# Fitting a nanobody to a DUF5615 protein

The target is a DUF5615 domain-containing protein from Chloroflexota: MKFLADENFNNRIIRGLLRRMDSLDLVRVQDLAIAAAADPTVLAWAAAEERVLLTHDKRTMPYYALSRIDKGELLTGVIVVDPELAIGGVIDDLLIIATCSTADDWVGRIEYLPL

The starting binder is a 121-residue nanobody: QVQLVESGGGLVQAGGSLRLSCAASGYISNIIALGWFRQAPGKEREGVAAMRLSYGSALYADSVKGRFTISRDKGKNTVYLQMDSLKPEDTATYYCAALDYEIPDEVLFHWGQGTQVTVSS

The two are predicted to dock like this:
Amino acid sequence: MKFLADENFNNRIIRGLLRRMDSLDLVRVQDLAIAAAADPTVLAWAAAEERVLLTHDKRTMPYYALSRIDKGELLTGVIVVDPELAIGGVIDDLLIIATCSTADDWVGRIEYLPL
Amino acid sequence: QVQLVESGGGLVQAGGSLRLSCAASGYISNIIALGWFRQAPGKEREGVAAMRLSYGSALYADSVKGRFTISRDKGKNTVYLQMDSLKPEDTATYYCAALDYEIPDEVLFHWGQGTQVTVSS
Repeated sequence: MKFLADENFNNRIIRGLLRRMDSLDLVRVQDLAIAAAADPTVLAWAAAEERVLLTHDKRTMPYYALSRIDKGELLTGVIVVDPELAIGGVIDDLLIIATCSTADDWVGRIEYLPL
Repeated sequence: QVQLVESGGGLVQAGGSLRLSCAASGYISNIIALGWFRQAPGKEREGVAAMRLSYGSALYADSVKGRFTISRDKGKNTVYLQMDSLKPEDTATYYCAALDYEIPDEVLFHWGQGTQVTVSS
């Protein structure tokens, strides 16, 4: 299970995840050649790298993800996290997803936490 | 010291149903999820269904979605897997698993011994 964290994704969540599962394959947009890229580019990169996107953007990112599905383009999954959610609960949800599901389970999916 | 006991496996014809159960006991204070994995001979162990204990939310593999239902018995730390519309490809050893936070802050699976499910055509 491989994640891509959107550029503004809360780093406290990322640190909490990696503390509990240091083997978690998570990369951040800002650490990649796609830093500051527009949402369609981020989604295309996630699809090419077979990563599920983690984002706080509940408006434009879901719109572009749906657009990919409508065009028949691969969507490797999007998980939308409300930034007001308690971080501990978000970490628990993401750990369950990372350990109990596979990349195929997320193809074509846009999901909102809490599960 | 977490113990997981599976039951309910067996032989069933294609299109049939089985209900698996898994009782968790011992030191369960840090268990965040209970779930089911399966492994067919010569294949990798794969996730089937998982349930978050705090909210009862469920996660399913695409191959079983709509056919299998995970549920729990509050207060007993028992989860069930209702398997409907069974197919020969569902034949596997089914393992109960518990997702735990064990010291030092690492995620750990506890595994049951497994129960055999065989679906004949």

All structures here are computed, and the binding outcomes come from those models, with nothing measured. Numbering is sequential along each chain and follows no antibody scheme.

The site centres on a target helix bearing acidic Asp92 and Asp93, followed by a largely nonpolar patch of Leu95, Ile96, Ile97, Thr99 and Cys100. Flanking it are the stretch from Arg19 to Asp22 and the target's tail, Pro114 and Leu115. The nanobody meets the helix with its binding loops, CDR1 to CDR3, and part of its framework. Each variant is built from, and compared with, the best design so far, called the template.

## CDR3 and its partners in CDR2

Is the variant combining Ser57→Ala in CDR2 and Asp105→Gly in CDR3 an improvement over the starting design?

Prediction: Yes, an improvement, and it becomes the template. Ala57 still rests against target Leu115, though without serine's hydrogen bond. The binder's Asp105 lay against target Arg19, whereas Gly105 forms backbone hydrogen bonds with Arg19 and Asp22. Binder Glu106 also loses its close approach to the like-charged Asp22. Glycine's flexibility may help the loop settle, but neither replacement can be credited alone.

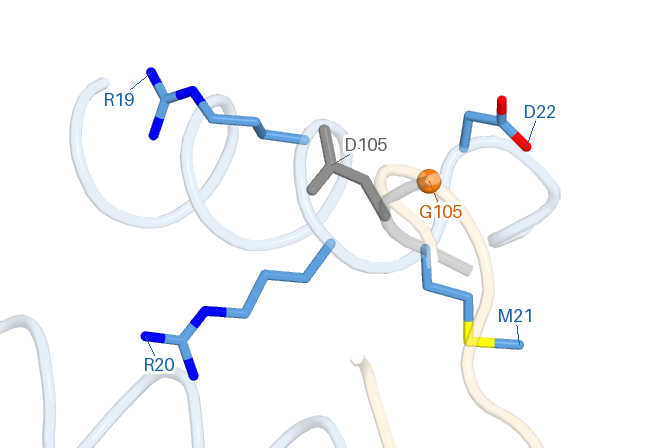
Asp105→Gly beside target Arg19, Arg20, Met21 and Asp22, with the old binder laid onto the new pose, the old side chain gray, the new residue orange and the target's residues blue. Only one of the repeated predictions is pictured each time, with dashes for its possible hydrogen bonds; the description keeps to bonds found in a majority of the models.

Will the target be bound less tightly after Phe109→Tyr in CDR3?

Prediction: Yes, binding is expected to weaken. Phe109 sits against target Thr99. Tyrosine keeps that contact and adds hydrogen bonds to the threonine's side chain and backbone, while binder Val107 loses touch with it. The new bonds may not repay the lost packing and the cost of pulling a hydroxyl out of water.

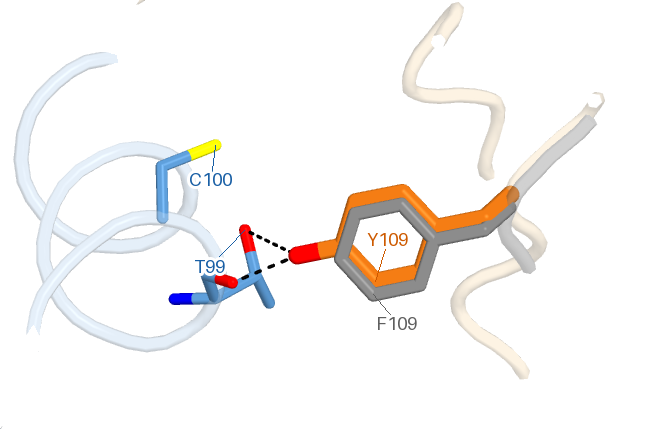
Phe109→Tyr beside target Thr99 and Cys100.

Does Tyr101→Lys in CDR3 improve binding, or is it a liability?

Prediction: It is a serious liability in the model. Tyr101 leans on target Arg20, and with lysine the binder cannot be placed reliably. Trading a broad ring for a positive charge beside an arginine plausibly turns packing into repulsion.

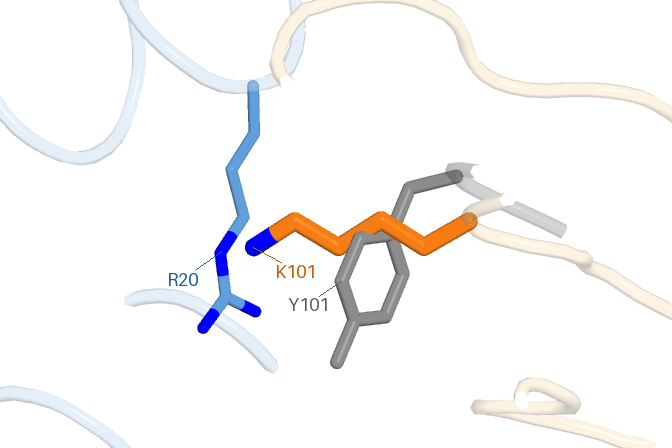
Tyr101→Lys, laid onto the template's pose, beside target Arg20.

What does Glu106→Lys in CDR3 do to complex formation?

Prediction: Complex formation is predicted to be strongly disfavoured. Glu106 hydrogen-bonds to target Arg20, backbone to backbone, and the variant yields no trustworthy complex. Lysine could make the same bond, so that contact does not explain the result. Reversing the charge near target Arg19 and Arg20 is a possible cause.

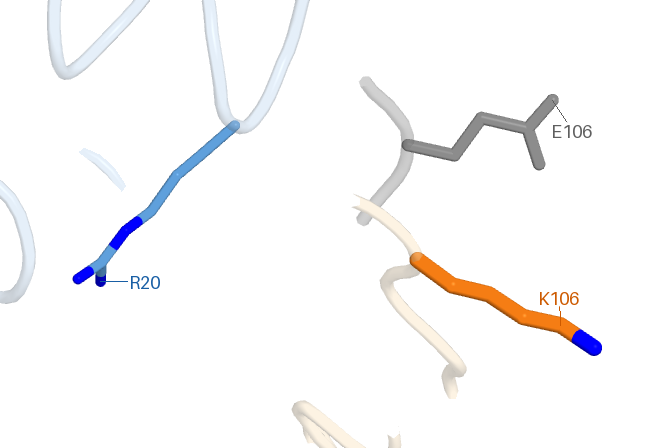
Glu106→Lys, laid onto the template's pose, beside target Arg20.

Is the variant pairing Tyr55→His in CDR2 with Tyr101→Phe an improvement over the template?

Prediction: No, it is a large step backward. Tyr55 has no consistent target contact in this template, while Tyr101 meets target Arg20. After the replacements, the binder's position is uncertain. Phenylalanine lacks the hydroxyl that bonds Tyr101 to target Asp92 in the starting design, which makes it a suspect, but histidine may contribute too.

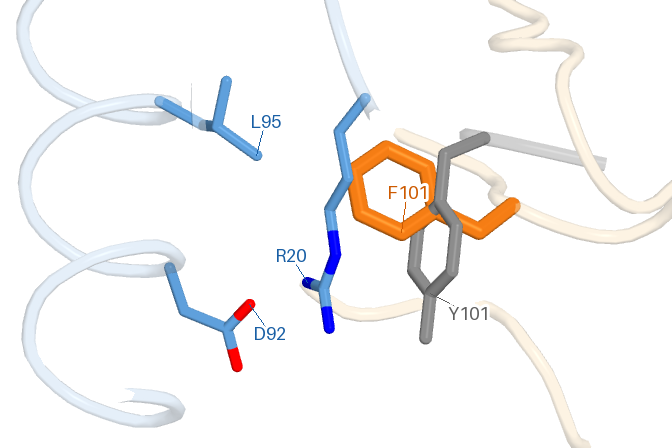
Tyr101→Phe, laid onto the template's pose, with target Arg20, Asp92 and Leu95.

## The target's tail and central helix

Will the target be bound less tightly after Ala57→Gly in CDR2?

Prediction: No, modelled binding is tighter, and Gly57 joins the template. Alanine presses against target Leu115, whereas glycine only grazes it, and binder Leu59 now packs there. Removing a methyl group seems to make room for the leucines to meet. A residue can help by getting out of a neighbour's way.

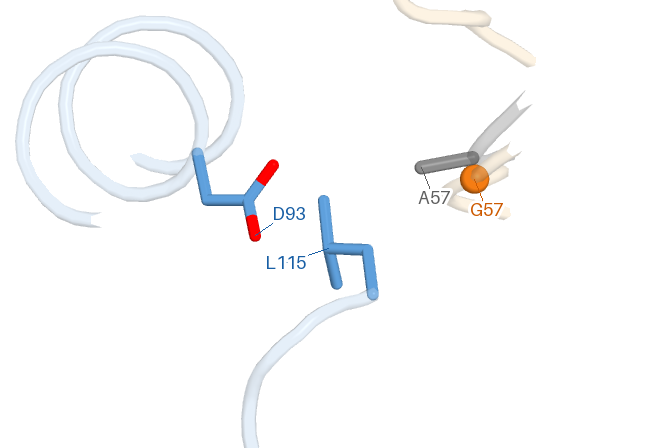
Ala57→Gly with target Asp93 and Leu115.

Does Leu99→Trp in CDR3 improve binding, or is it a liability?

Prediction: It improves computed binding, and Trp99 is carried forward. Leucine contacts target Ile96 and Thr99. Tryptophan keeps Ile96, reaches Cys100 and hydrogen-bonds to Thr99. Its broad ring with an NH donor appears well suited to a nonpolar patch containing a threonine.

The surroundings adjust too. Binder Arg52 gains a salt bridge to target Asp92, and binder Tyr55 a hydrogen bond to target Asp93. Meanwhile, the binder's Ala50 and Leu59 give up Cys100, and its Val107 gives up Thr99.

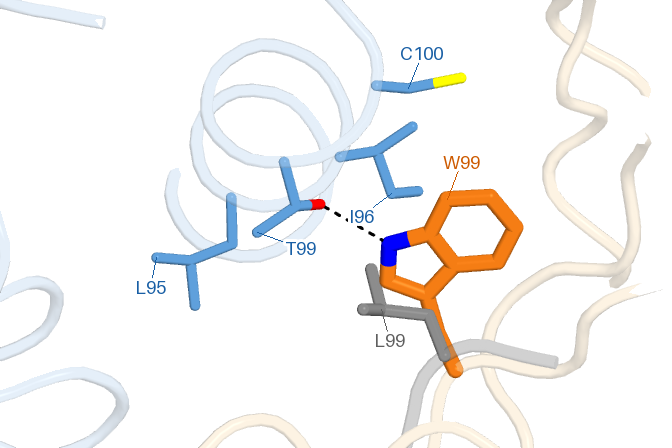
Leu99→Trp with target Leu95, Ile96, Thr99 and Cys100.

How does Gly57→Tyr affect complex formation?

Prediction: The complex is expected to be strongly disfavoured. Where glycine skims target Leu115, tyrosine lies against Pro114. Binder Tyr55 loses both its own contact with Pro114 and its bond to the Leu115 backbone. A bulky ring probably crowds the place where CDR2 meets the tail.

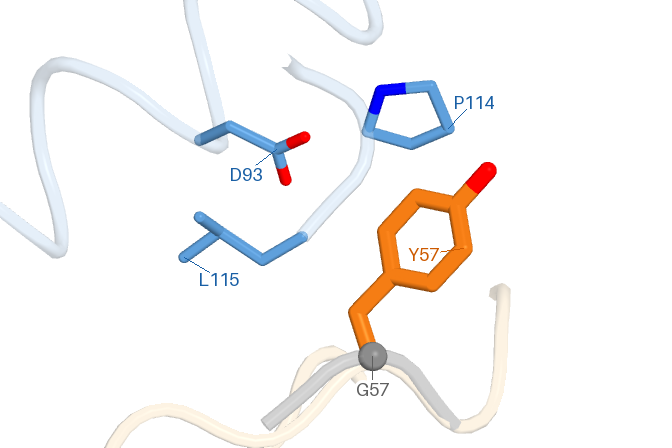
Gly57→Tyr with target Asp93, Pro114 and Leu115.

Is the Gly57→Pro variant an improvement over the template?

Prediction: No, it is a step backward. Proline touches more of the tail than glycine does, contacting target Pro114 and Leu115. However, binder Tyr55 lets go of target Asp93 and Pro114, and binder Arg52 loses its salt bridge to target Asp92. Proline's bulk and rigid backbone may shift the loop, consistent with a preference for the smallest residue here.

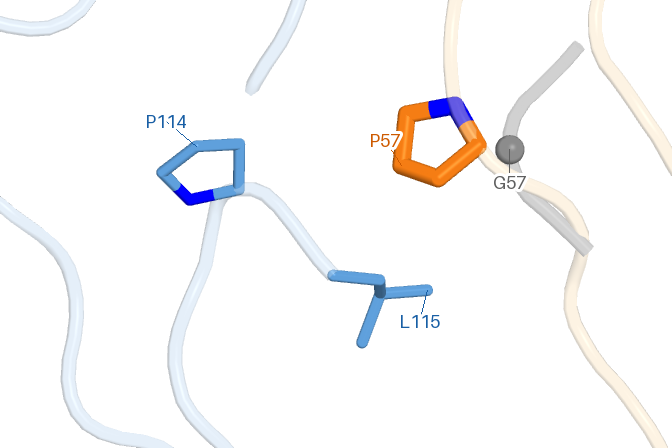
Gly57→Pro with target Pro114 and Leu115.

Will the target be bound less tightly after Ala33→Leu in CDR1 together with Tyr101→Trp?

Prediction: Yes, predicted binding is far weaker. In the template, Ala33 sits on target Ile96, while Tyr101 packs against target Arg20, Asp92 and Leu95 and hydrogen-bonds to Asp92. The variant has no dependable docked arrangement. Both replacements add bulk where the fit may already be close, and either could be responsible.

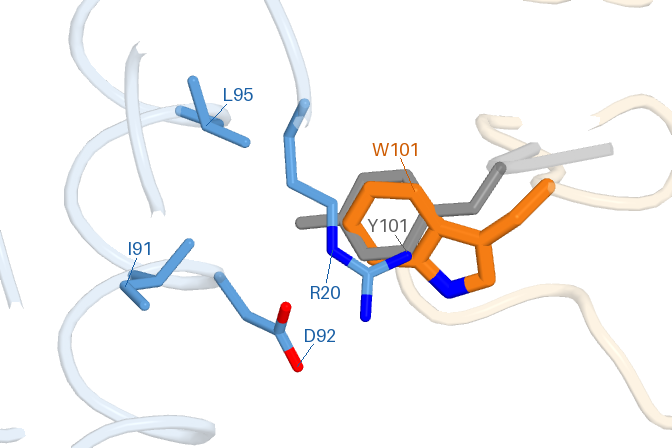
Tyr101→Trp, laid onto the template's pose, with target Arg20, Ile91, Asp92 and Leu95.

## The helix's aspartates and the flanks of the site

Does Arg52→Gln in CDR2 improve binding, or is it a liability?

Prediction: Neither; it is modelled as about neutral, and the template keeps Arg52. Arginine forms salt bridges with target Asp92 and Asp93 and a hydrogen bond to the Gly89 backbone. Glutamine drops these but still packs against Asp92 and Ile96. That packing may matter more than the charge, since salt bridges compete with water.

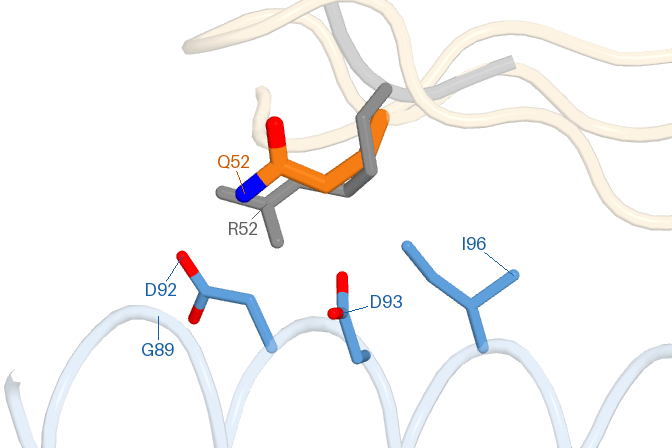
Arg52→Gln with target Gly89, Asp92, Asp93 and Ile96.

What happens to complex formation with Tyr55→Leu?

Prediction: It is predicted to be essentially unaffected, so the template stays. Tyr55 hydrogen-bonds to target Asp93 and the Leu115 backbone and rests on Pro114, whereas leucine makes no lasting contact. The tyrosine's interactions apparently add little net benefit, which suggests that losing them does not by itself explain the setbacks at position 57.

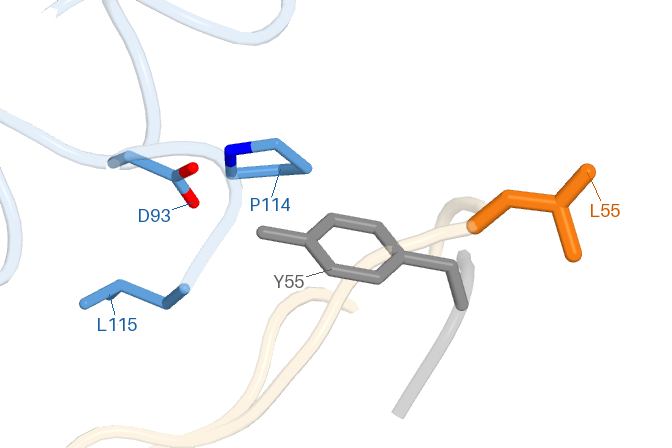
Tyr55→Leu with target Asp93, Pro114 and Leu115.

Is the Gly105→Asn variant in CDR3 an improvement over the template?

Prediction: No, it is on par, and Gly105 stays. Glycine's backbone bonds to target Arg19 and Asp22 give way to glancing contact with those residues and Arg20. The bonds therefore look dispensable. The earlier gain from Ser57→Ala with Asp105→Gly may owe more to position 57, or to removing aspartate's charge.

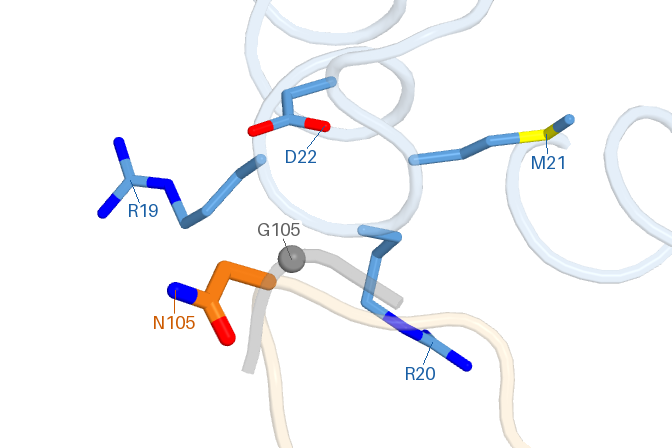
Gly105→Asn with target Arg19, Arg20, Met21 and Asp22.

Will the target be bound less tightly after Tyr55→Pro and Ala58→Pro in CDR2?

Prediction: No, it is expected to be held about equally tightly, and the template is unchanged. Pro55 abandons tyrosine's contacts with target Asp93, Pro114 and Leu115, while Pro58, like alanine, only brushes Leu115. This again suggests that the interface can manage without Tyr55.

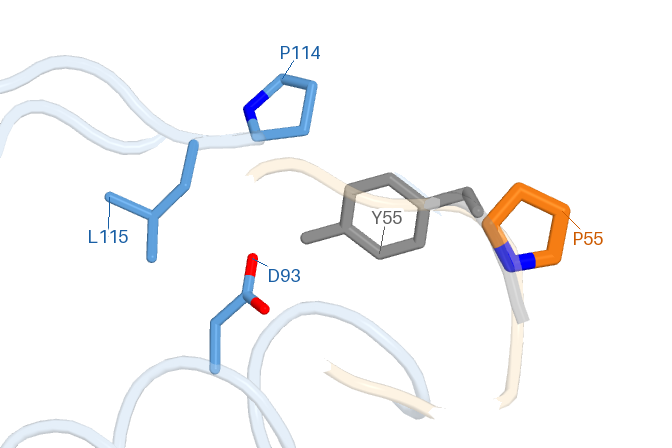
Tyr55→Pro with target Asp93, Pro114 and Leu115.

Does Arg52→Tyr improve binding, or is it a liability?

Prediction: It is computed to be a major liability. Arginine reaches target Gly89, Asp92, Asp93 and Ile96, but with tyrosine no convincing complex emerges. Because uncharged glutamine is tolerated, lost charge is an unlikely explanation. More probably, a rigid ring cannot fit where a slender, flexible chain lies along the helix.

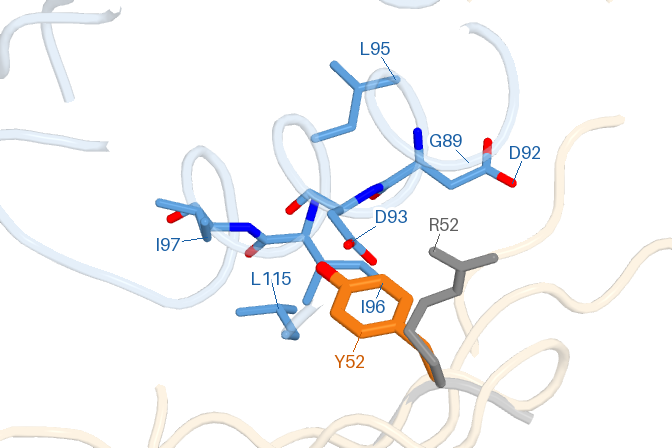
Arg52→Tyr, laid onto the template's pose, with target residues including Gly89, Asp92, Asp93 and Ile96.

How does complex formation respond when Arg52→Tyr is combined with Gly105→Leu?

Prediction: It is expected to be strongly disfavoured. The replacements affect both Arg52's hold on the target helix and Gly105's bonds to target Arg19 and Asp22, and the resulting placement is unreliable. Tyr52 alone causes a large setback, so this says little about Leu105.

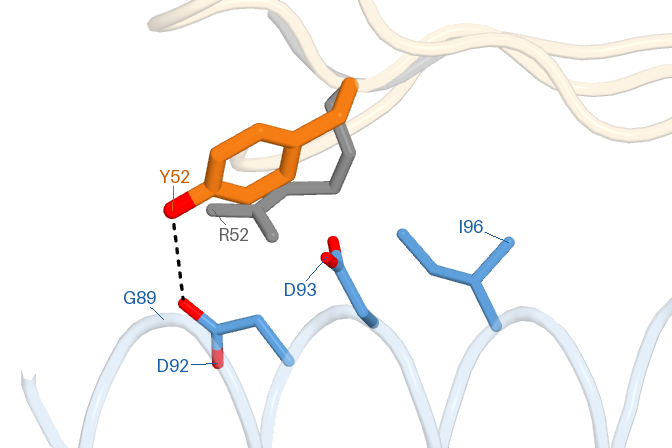
Arg52→Tyr with target Gly89, Asp92, Asp93 and Ile96.

Is the variant with Tyr55→Arg and Leu59→Tyr in CDR2 an improvement over the template?

Prediction: No, it is a big step backward. In the template, Leu59 nestles against target Ile96, Ile97 and Leu115, and Tyr55 spans target Asp93 and the tail. The variant's contacts cannot be assigned with confidence. Since position 55 tolerates leucine and proline, suspicion falls on the larger, more polar Tyr59, although Arg55 cannot be cleared.

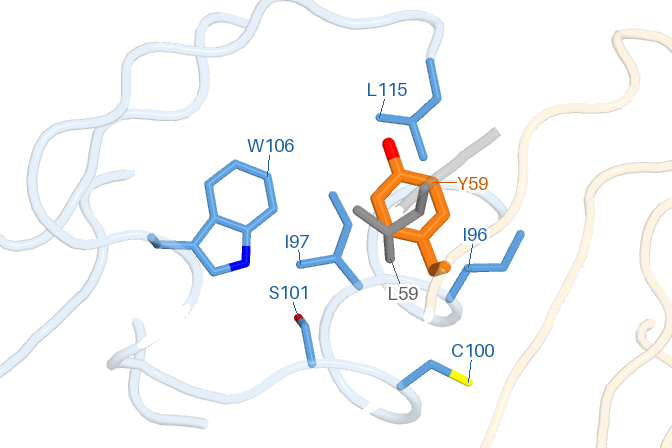
Leu59→Tyr, laid onto the template's pose, with target residues including Ile96, Ile97, Cys100 and Leu115.

## The whole interface

The best design overall carries Ser57→Gly, Leu99→Trp and Asp105→Gly: QVQLVESGGGLVQAGGSLRLSCAASGYISNIIALGWFRQAPGKEREGVAAMRLSYGGALYADSVKGRFTISRDKGKNTVYLQMDSLKPEDTATYYCAAWDYEIPGEVLFHWGQGTQVTVSS

It is predicted to bind far better than the starting nanobody, and its interface is modelled with confidence.

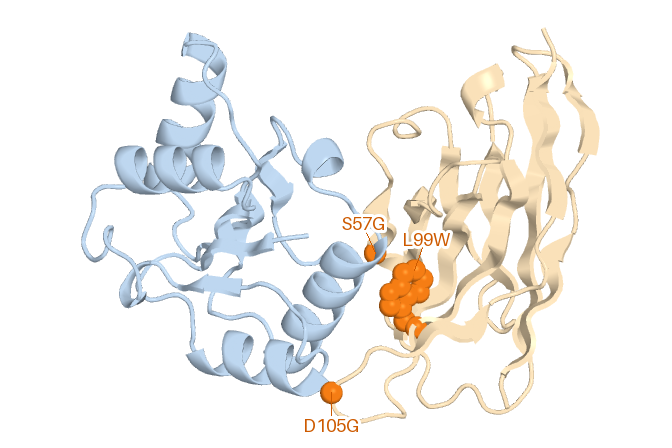
The final complex, with the target pale blue, the binder pale orange and the side chains that differ from the start as orange spheres.

The predictions favour a binder that covers the nonpolar patch on the target helix. Tryptophan at binder position 99 spans target Ile96 and Cys100 while bonding to Thr99. The binder's Ile32, Ala33, Phe37, Leu59 and Phe109 supply the surrounding nonpolar contacts. Glycine is preferred at 57, apparently leaving room for Leu59 to meet the target's tail.

In CDR3, the models favour keeping Tyr101 and Glu106 near target Arg20. Binder position 52 suits a slender, flexible side chain, either arginine or glutamine. Positions 55 and 105 allow some freedom, as their hydrogen bonds can be lost at little predicted cost.

The replacements to avoid in the binder are lysine at 101 or 106, tyrosine at 52 or 109, and bulky or rigid residues at 57. On this target, the predictions reward a close, uncrowded fit more consistently than extra hydrogen bonds or salt bridges.